The binder covers a face of β-strands and the adjoining loops on a HigB family toxin from a type II toxin-antitoxin system of Pseudomonadota. This surface mixes exposed hydrophobic side chains with charged ones, and the binder is a 117-residue nanobody (VHH). All structures and binding outcomes described here are computed predictions, and none has been checked by experiment.

Target sequence: MKLIGRDKLKHGPQDVDRWLCAWCSEVAHAHWRRPEDVIEQFPNVRTRLGGDFLFPIGTSGYWLLLQVAFAQGIALILEMNNIDNHYGR

Starting nanobody sequence: QLQLVESGGGLVQAGGSMRLSCAASGSVSTVENGWHRQAPGKQRELVAAILGDRTNYDDSVKGRFTISRDNTKNTVYLQMNSLKVEDTAVYYCARLVILGGGFVDYWGQGTQVTVSS

Residues are numbered sequentially along each chain, without an antibody numbering scheme. In the starting model, binder Val31, Leu51, Ile98 and Phe103 gather around target Trp63. Binder Glu32, Arg54 and Asp105 form salt bridges with target Arg48, Asp52 and Arg46, respectively. Each variant is made from and compared with the parent sequence, meaning the best design up to that point.

With N56T, predicted binding comes out weaker than for the parent sequence. Binder Asn56, in CDR2, rests against target Leu49 and hydrogen bonds to target Asp52, whereas threonine keeps no steady contact. The shorter, β-branched side chain probably cannot place its polar group within reach. A salt bridge appears between binder Arg69 and target Asp84, but the backbone of binder Phe103 loses its hydrogen bond to target Arg46. Asn56 is retained.

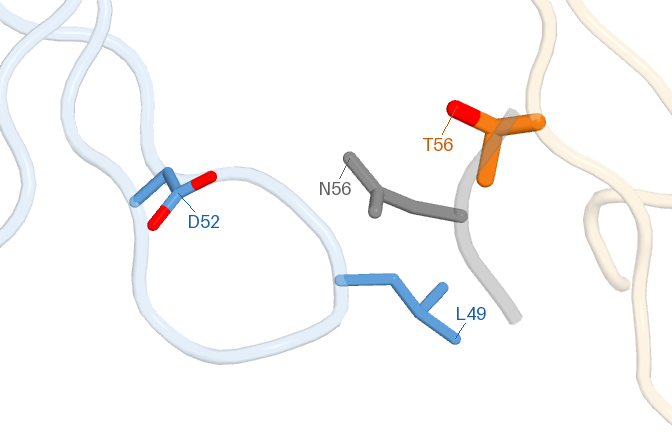
N56T is shown with the old side chain in gray, the new one in orange, and target Leu49 and Asp52 in blue. The close-ups each come from a single predicted structure, whose polar contacts are dashed; the description keeps to bonds found in a majority of the models.

The S29P variant is predicted to bind about as strongly as the parent sequence. In CDR1, both serine and proline lie against target Ile83, but proline has no donor to keep serine's hydrogen bond to that residue's backbone. Binder Val31 gains contact with target Leu54, while binder Asn56 loses its hydrogen bond to target Asp52. The changes may roughly cancel, and the parent sequence stays as it is.

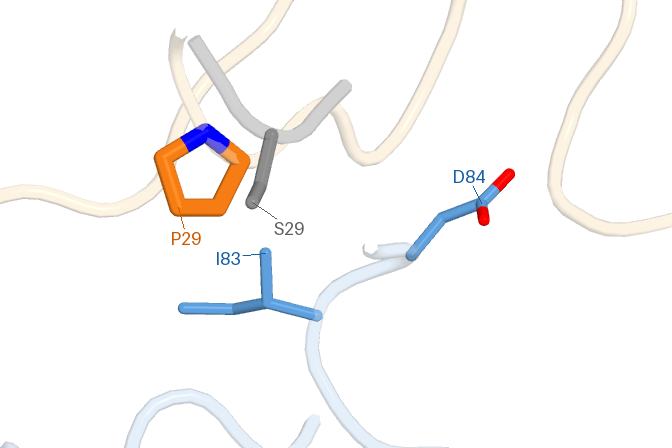
S29P is shown beside target Ile83 and Asp84.

For V104E, the predicted effect on binding is favorable. Both valine and glutamate at this CDR3 position only graze target Arg46, so direct contacts do not explain the gain. A negative charge near the arginine could help at a distance, depending on where the side chain holds it. The variant becomes the parent sequence.

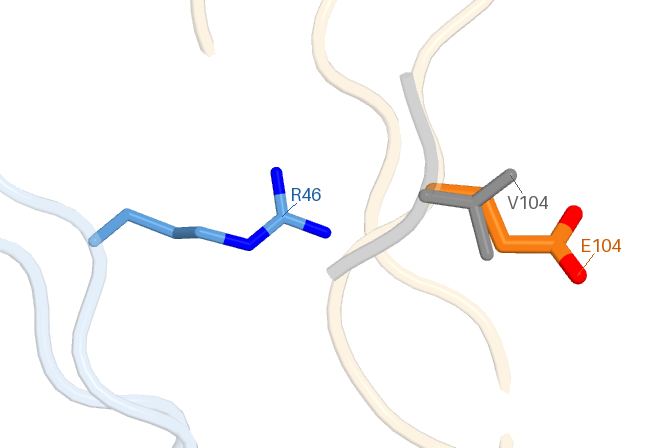
V104E is shown beside target Arg46.

After D105Y, the computed affinity for the target is lower. Binder Asp105, in CDR3, forms a salt bridge with target Arg46; tyrosine instead lies against the arginine and hydrogen bonds to it. The backbone hydrogen bond from binder Phe103 to the same arginine disappears. Although CDR2 gains contacts with target Arg48 and Leu65, neutral interactions appear to be an incomplete replacement for the charge pair. Asp105 is retained.

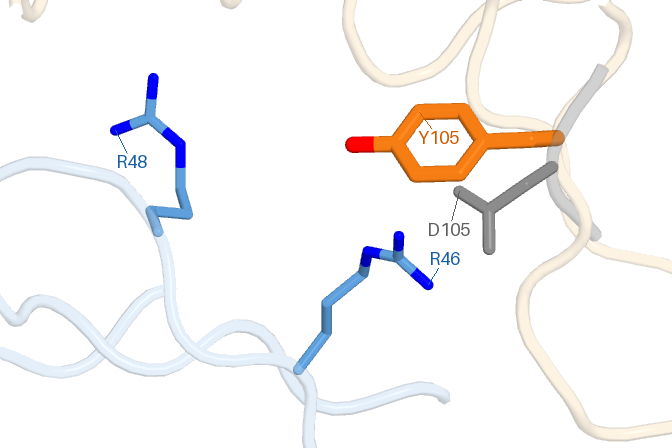
D105Y is shown with target Arg46 and Arg48.

Modelling of E104D against the target places it below the parent sequence. Aspartate, like glutamate, makes only marginal contact with target Arg46, and the contacts offer no explanation. Because the charge is unchanged, acidity alone seems insufficient here; glutamate's extra methylene may position the carboxylate better or suit the loop's conformation. Glu104 stays.

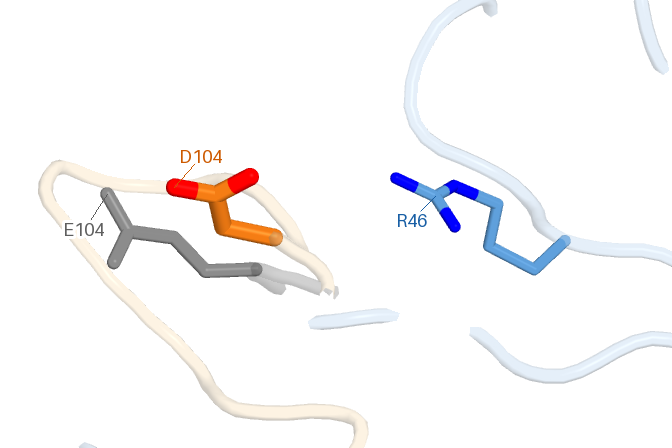
E104D is shown beside target Arg46.

Given D105A, the variant is expected to fall far short of the parent sequence in binding the target. Alanine loses the salt bridge to target Arg46 and makes no lasting contact of its own. Binder Phe103 also loses its backbone hydrogen bond to that arginine and its packing against target Trp63, while CDR2 gains the same contacts as with D105Y. The order of aspartate, then tyrosine, then alanine suggests that a neutral partner for the arginine recovers part of what a charged one provides. Asp105 is again kept.

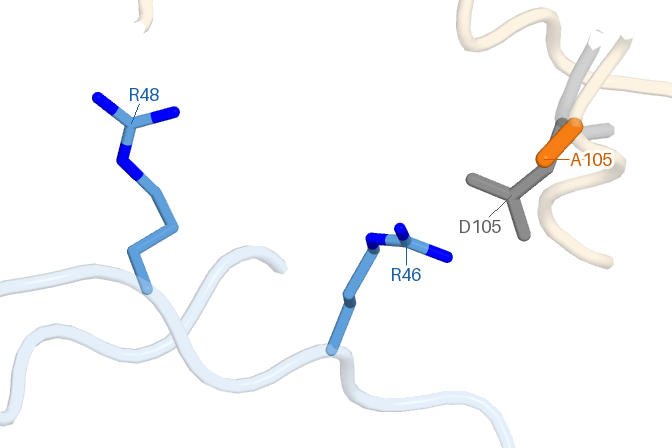
D105A is shown with target Arg46 and Arg48.

With S29P, now made alongside Glu104, predicted binding comes out stronger than for the parent sequence. In this parent, binder Ser29 touches target Ile83 but has no hydrogen bond there to lose. Proline keeps that contact and adds target His86. Binder Thr30 gains a backbone-to-backbone hydrogen bond with target Tyr87 and contact with target Gly88, and binder Leu51 also meets that tyrosine, although binder Arg54 loses a hydrogen bond to the backbone of target Leu78. Proline may hold CDR1 in a shape that suits the target's C-terminal segment, but the contacts do not reveal why this happens only in the present background. The substitution is carried forward.

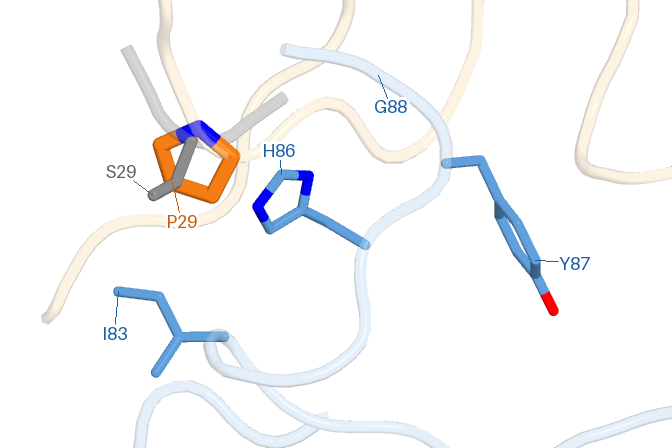
S29P is shown with target Ile83, His86, Tyr87 and Gly88.

The E32R variant is predicted to bind far more weakly than the parent sequence. Binder Glu32, in CDR1, pairs with target Arg48, whereas arginine merely brushes target Thr47, probably because like charges now repel. The nanobody shifts on the target, and binder Pro29 and Thr30 lose their contacts with target His86, Tyr87 and Gly88. A new salt bridge from binder Arg69 to target Asp84 does not compensate, and Glu32 is retained.

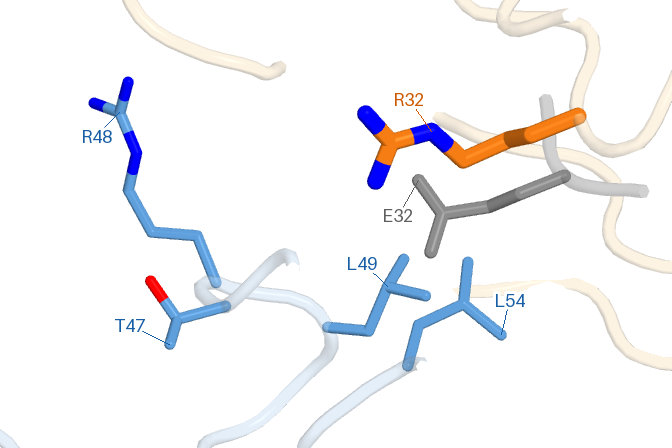
E32R is shown with target Thr47, Arg48, Leu49 and Leu54.

For E32Y, the predicted effect on binding is strongly unfavorable. Tyrosine lies against target Arg48 but cannot form the salt bridge. The nanobody again moves and gives up the same CDR1 contacts, despite new packing by binder Val31, Leu51 and Leu96. Since both a neutral and a positive replacement carry a large penalty, loss of the carboxylate is the likely common cause. Glu32 stays.

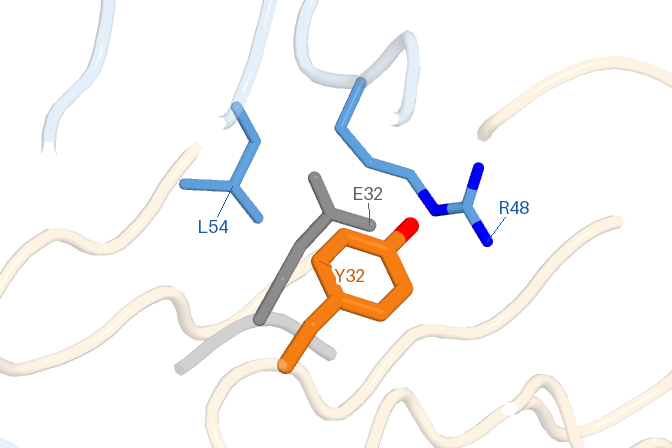
E32Y is shown with target Arg48 and Leu54.

After F103M, the modelled affinity is lower. Binder Phe103, in CDR3, contacts target Arg46, Leu54, Phe55, Pro56 and Trp63. Methionine preserves the backbone hydrogen bond to the arginine and most of this packing, but no longer reaches target Phe55. Binder Leu51 and Ile98 also lose contact with target Tyr87 and Gly61, respectively, while binder Gly101 gains a backbone hydrogen bond to that glycine. A broad, rigid ring probably fills this patch better than a flexible chain, and Phe103 is kept.

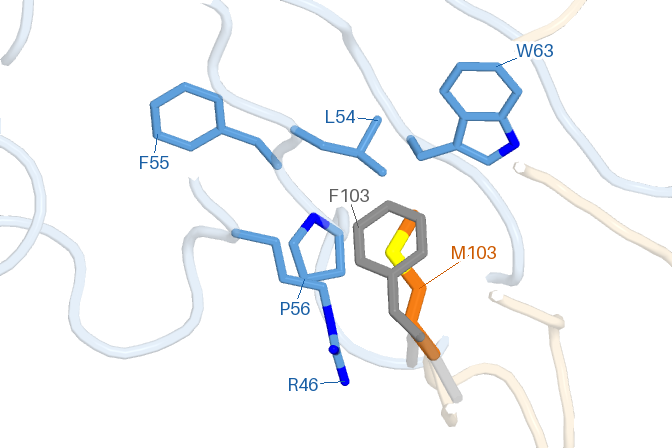
F103M is shown with target Arg46, Leu54, Phe55, Pro56 and Trp63.

Modelling of N56F places it far below the parent sequence. Phenylalanine gives up asparagine's hydrogen bond to target Asp52 and only skims that residue and target Leu49 and Leu65. The binding orientation changes, and CDR1 loses contacts with target His86, Tyr87 and Gly88. Together with N56T, this suggests that the site needs a compact hydrogen bond donor with asparagine's reach. Asn56 is retained.

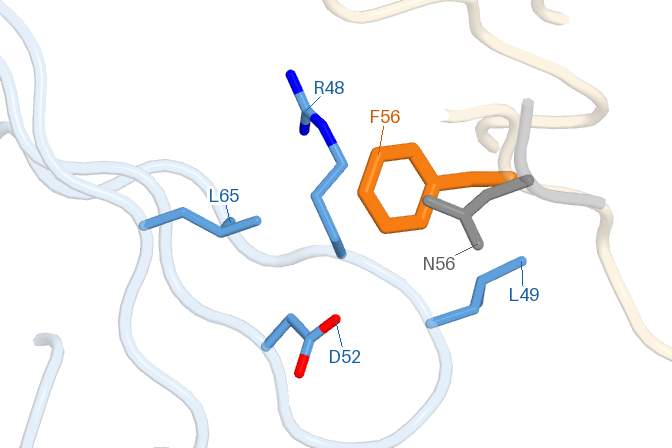
N56F is shown with target Arg48, Leu49, Asp52 and Leu65, with the old binder superimposed on the new pose.

Given A49Y, the variant is expected to fall short of the parent sequence in binding. Binder Ala49, in CDR2, scarcely reaches target Leu49, while tyrosine presses against both it and target Arg48. Binder Glu32 and Leu96 gain packing too, but the nanobody shifts and its Pro29 and Thr30 let go of the target's C-terminal segment. The added bulk seems to gain local contact at the expense of the overall fit, so Ala49 stays.

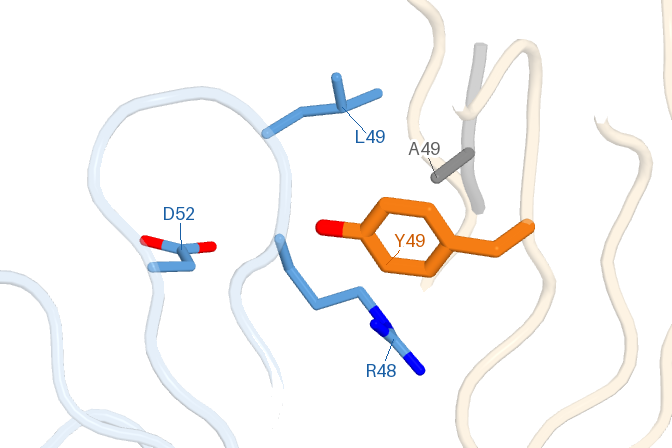
A49Y is shown with target Arg48, Leu49 and Asp52.

With I98L, predicted binding comes out stronger than for the parent sequence. Leucine at this CDR3 position keeps isoleucine's contacts with target Gly61, Trp63 and Ile83 and adds target Pro56. Binder Asn33 also gains a hydrogen bond to the backbone of target Tyr87. The two side chains are the same size, so moving the branch point outward probably improves the match to this hydrophobic surface. The substitution is carried forward.

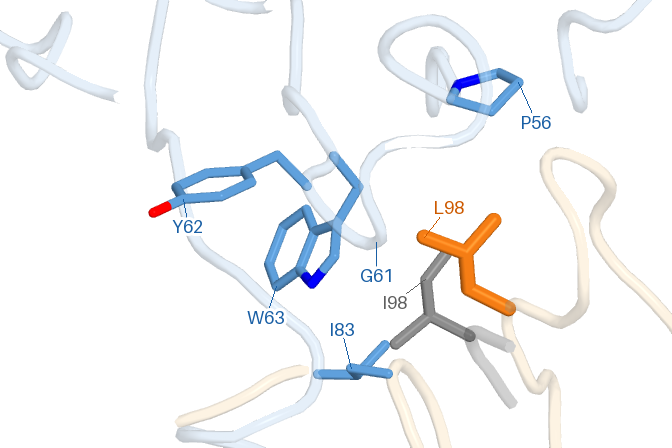
I98L is shown with target Pro56, Gly61, Tyr62, Trp63 and Ile83.

The G26Y variant is predicted to bind far more weakly than the parent sequence. Binder Gly26, in CDR1, has only glancing contact with target Arg89, and tyrosine finds no stable partner. The hydrogen bond from binder Asn33 to target Tyr87 is lost, but the contacts do not account for so large a drop. Glycine may permit a backbone conformation that tyrosine disfavors, and it is retained.

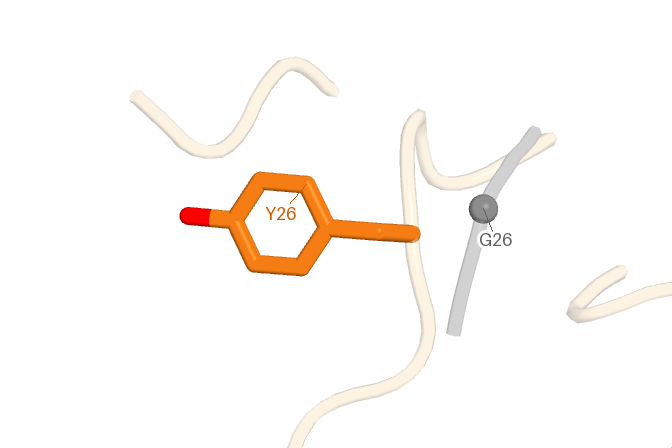
G26Y is shown with no target residue close enough to be drawn.

For V28I, the predicted effect on binding is neutral. Binder Val28, in CDR1, lightly brushes target His86, Gly88 and Arg89, and isoleucine brushes only the glycine. The position appears peripheral, with little for an extra carbon to engage. The parent sequence keeps Val28.

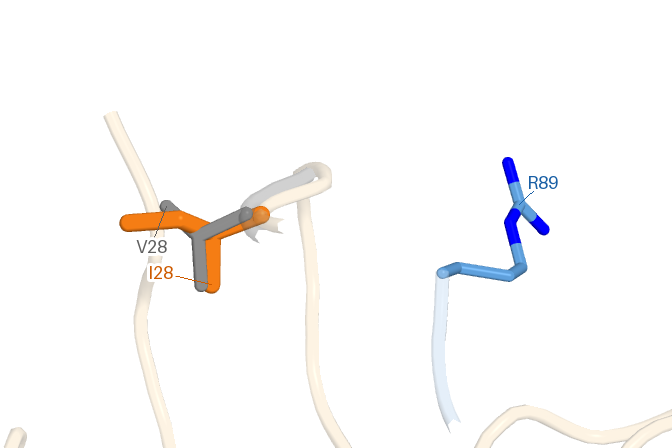
V28I is shown beside target Arg89.

After V31L, the computed affinity is about the same. Leucine at this CDR1 position maintains valine's contact with target Trp63 and extends to target Leu54, but binder Asn33 loses its hydrogen bond to the backbone of target Tyr87. The gain and loss may offset each other, and Val31 is kept.

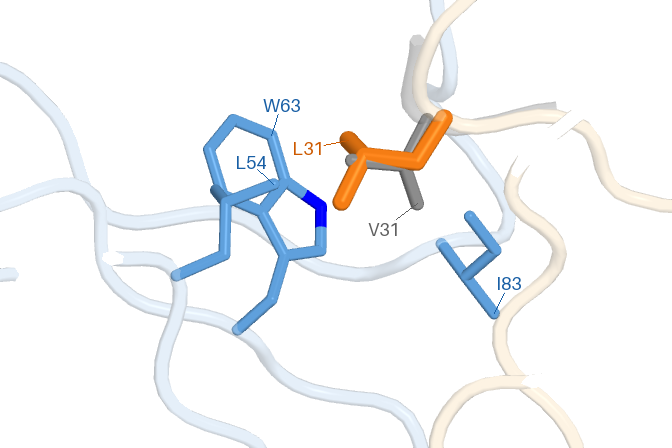
V31L is shown with target Leu54, Trp63 and Ile83.

The best design overall carries S29P/I98L/V104E. It is predicted to bind far better than the starting nanobody, and its interface is modelled with confidence.

Final nanobody sequence: QLQLVESGGGLVQAGGSMRLSCAASGSVPTVENGWHRQAPGKQRELVAAILGDRTNYDDSVKGRFTISRDNTKNTVYLQMNSLKVEDTAVYYCARLVLLGGGFEDYWGQGTQVTVSS

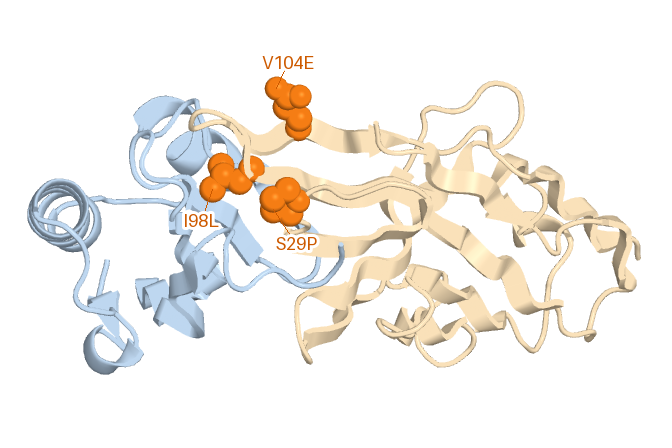
The final complex is shown with the target in pale blue, the binder in pale orange, and the side chains that differ from the start as orange spheres.

For this target, the predictions favor a closely fitted hydrophobic center bordered by matched polar groups. Binder Val31, Leu51 and Leu98 cover target Trp63, and an aromatic ring at binder position 103 lies over target Leu54, Phe55 and Pro56. Acidic side chains at binder positions 32 and 105 pair with target Arg48 and Arg46, while binder Arg54 and Asn56 engage target Asp52. At binder position 104, glutamate is preferred to valine or aspartate despite making little contact. With that glutamate present, proline is favored at binder position 29, and in the final model binder Thr30, Asn33 and Arg95 hydrogen bond to the backbone of the target's C-terminal segment.

On the binder, slightly larger aliphatic residues at positions 28 and 31 are tolerated without predicted benefit. The predictions argue against removing the acid at 32 or 105, replacing Asn56 or Phe103, or placing a bulky residue at 26 or 49. They also disfavor extra local packing when it shifts the nanobody and pulls CDR1 away from target His86, Tyr87 and Gly88.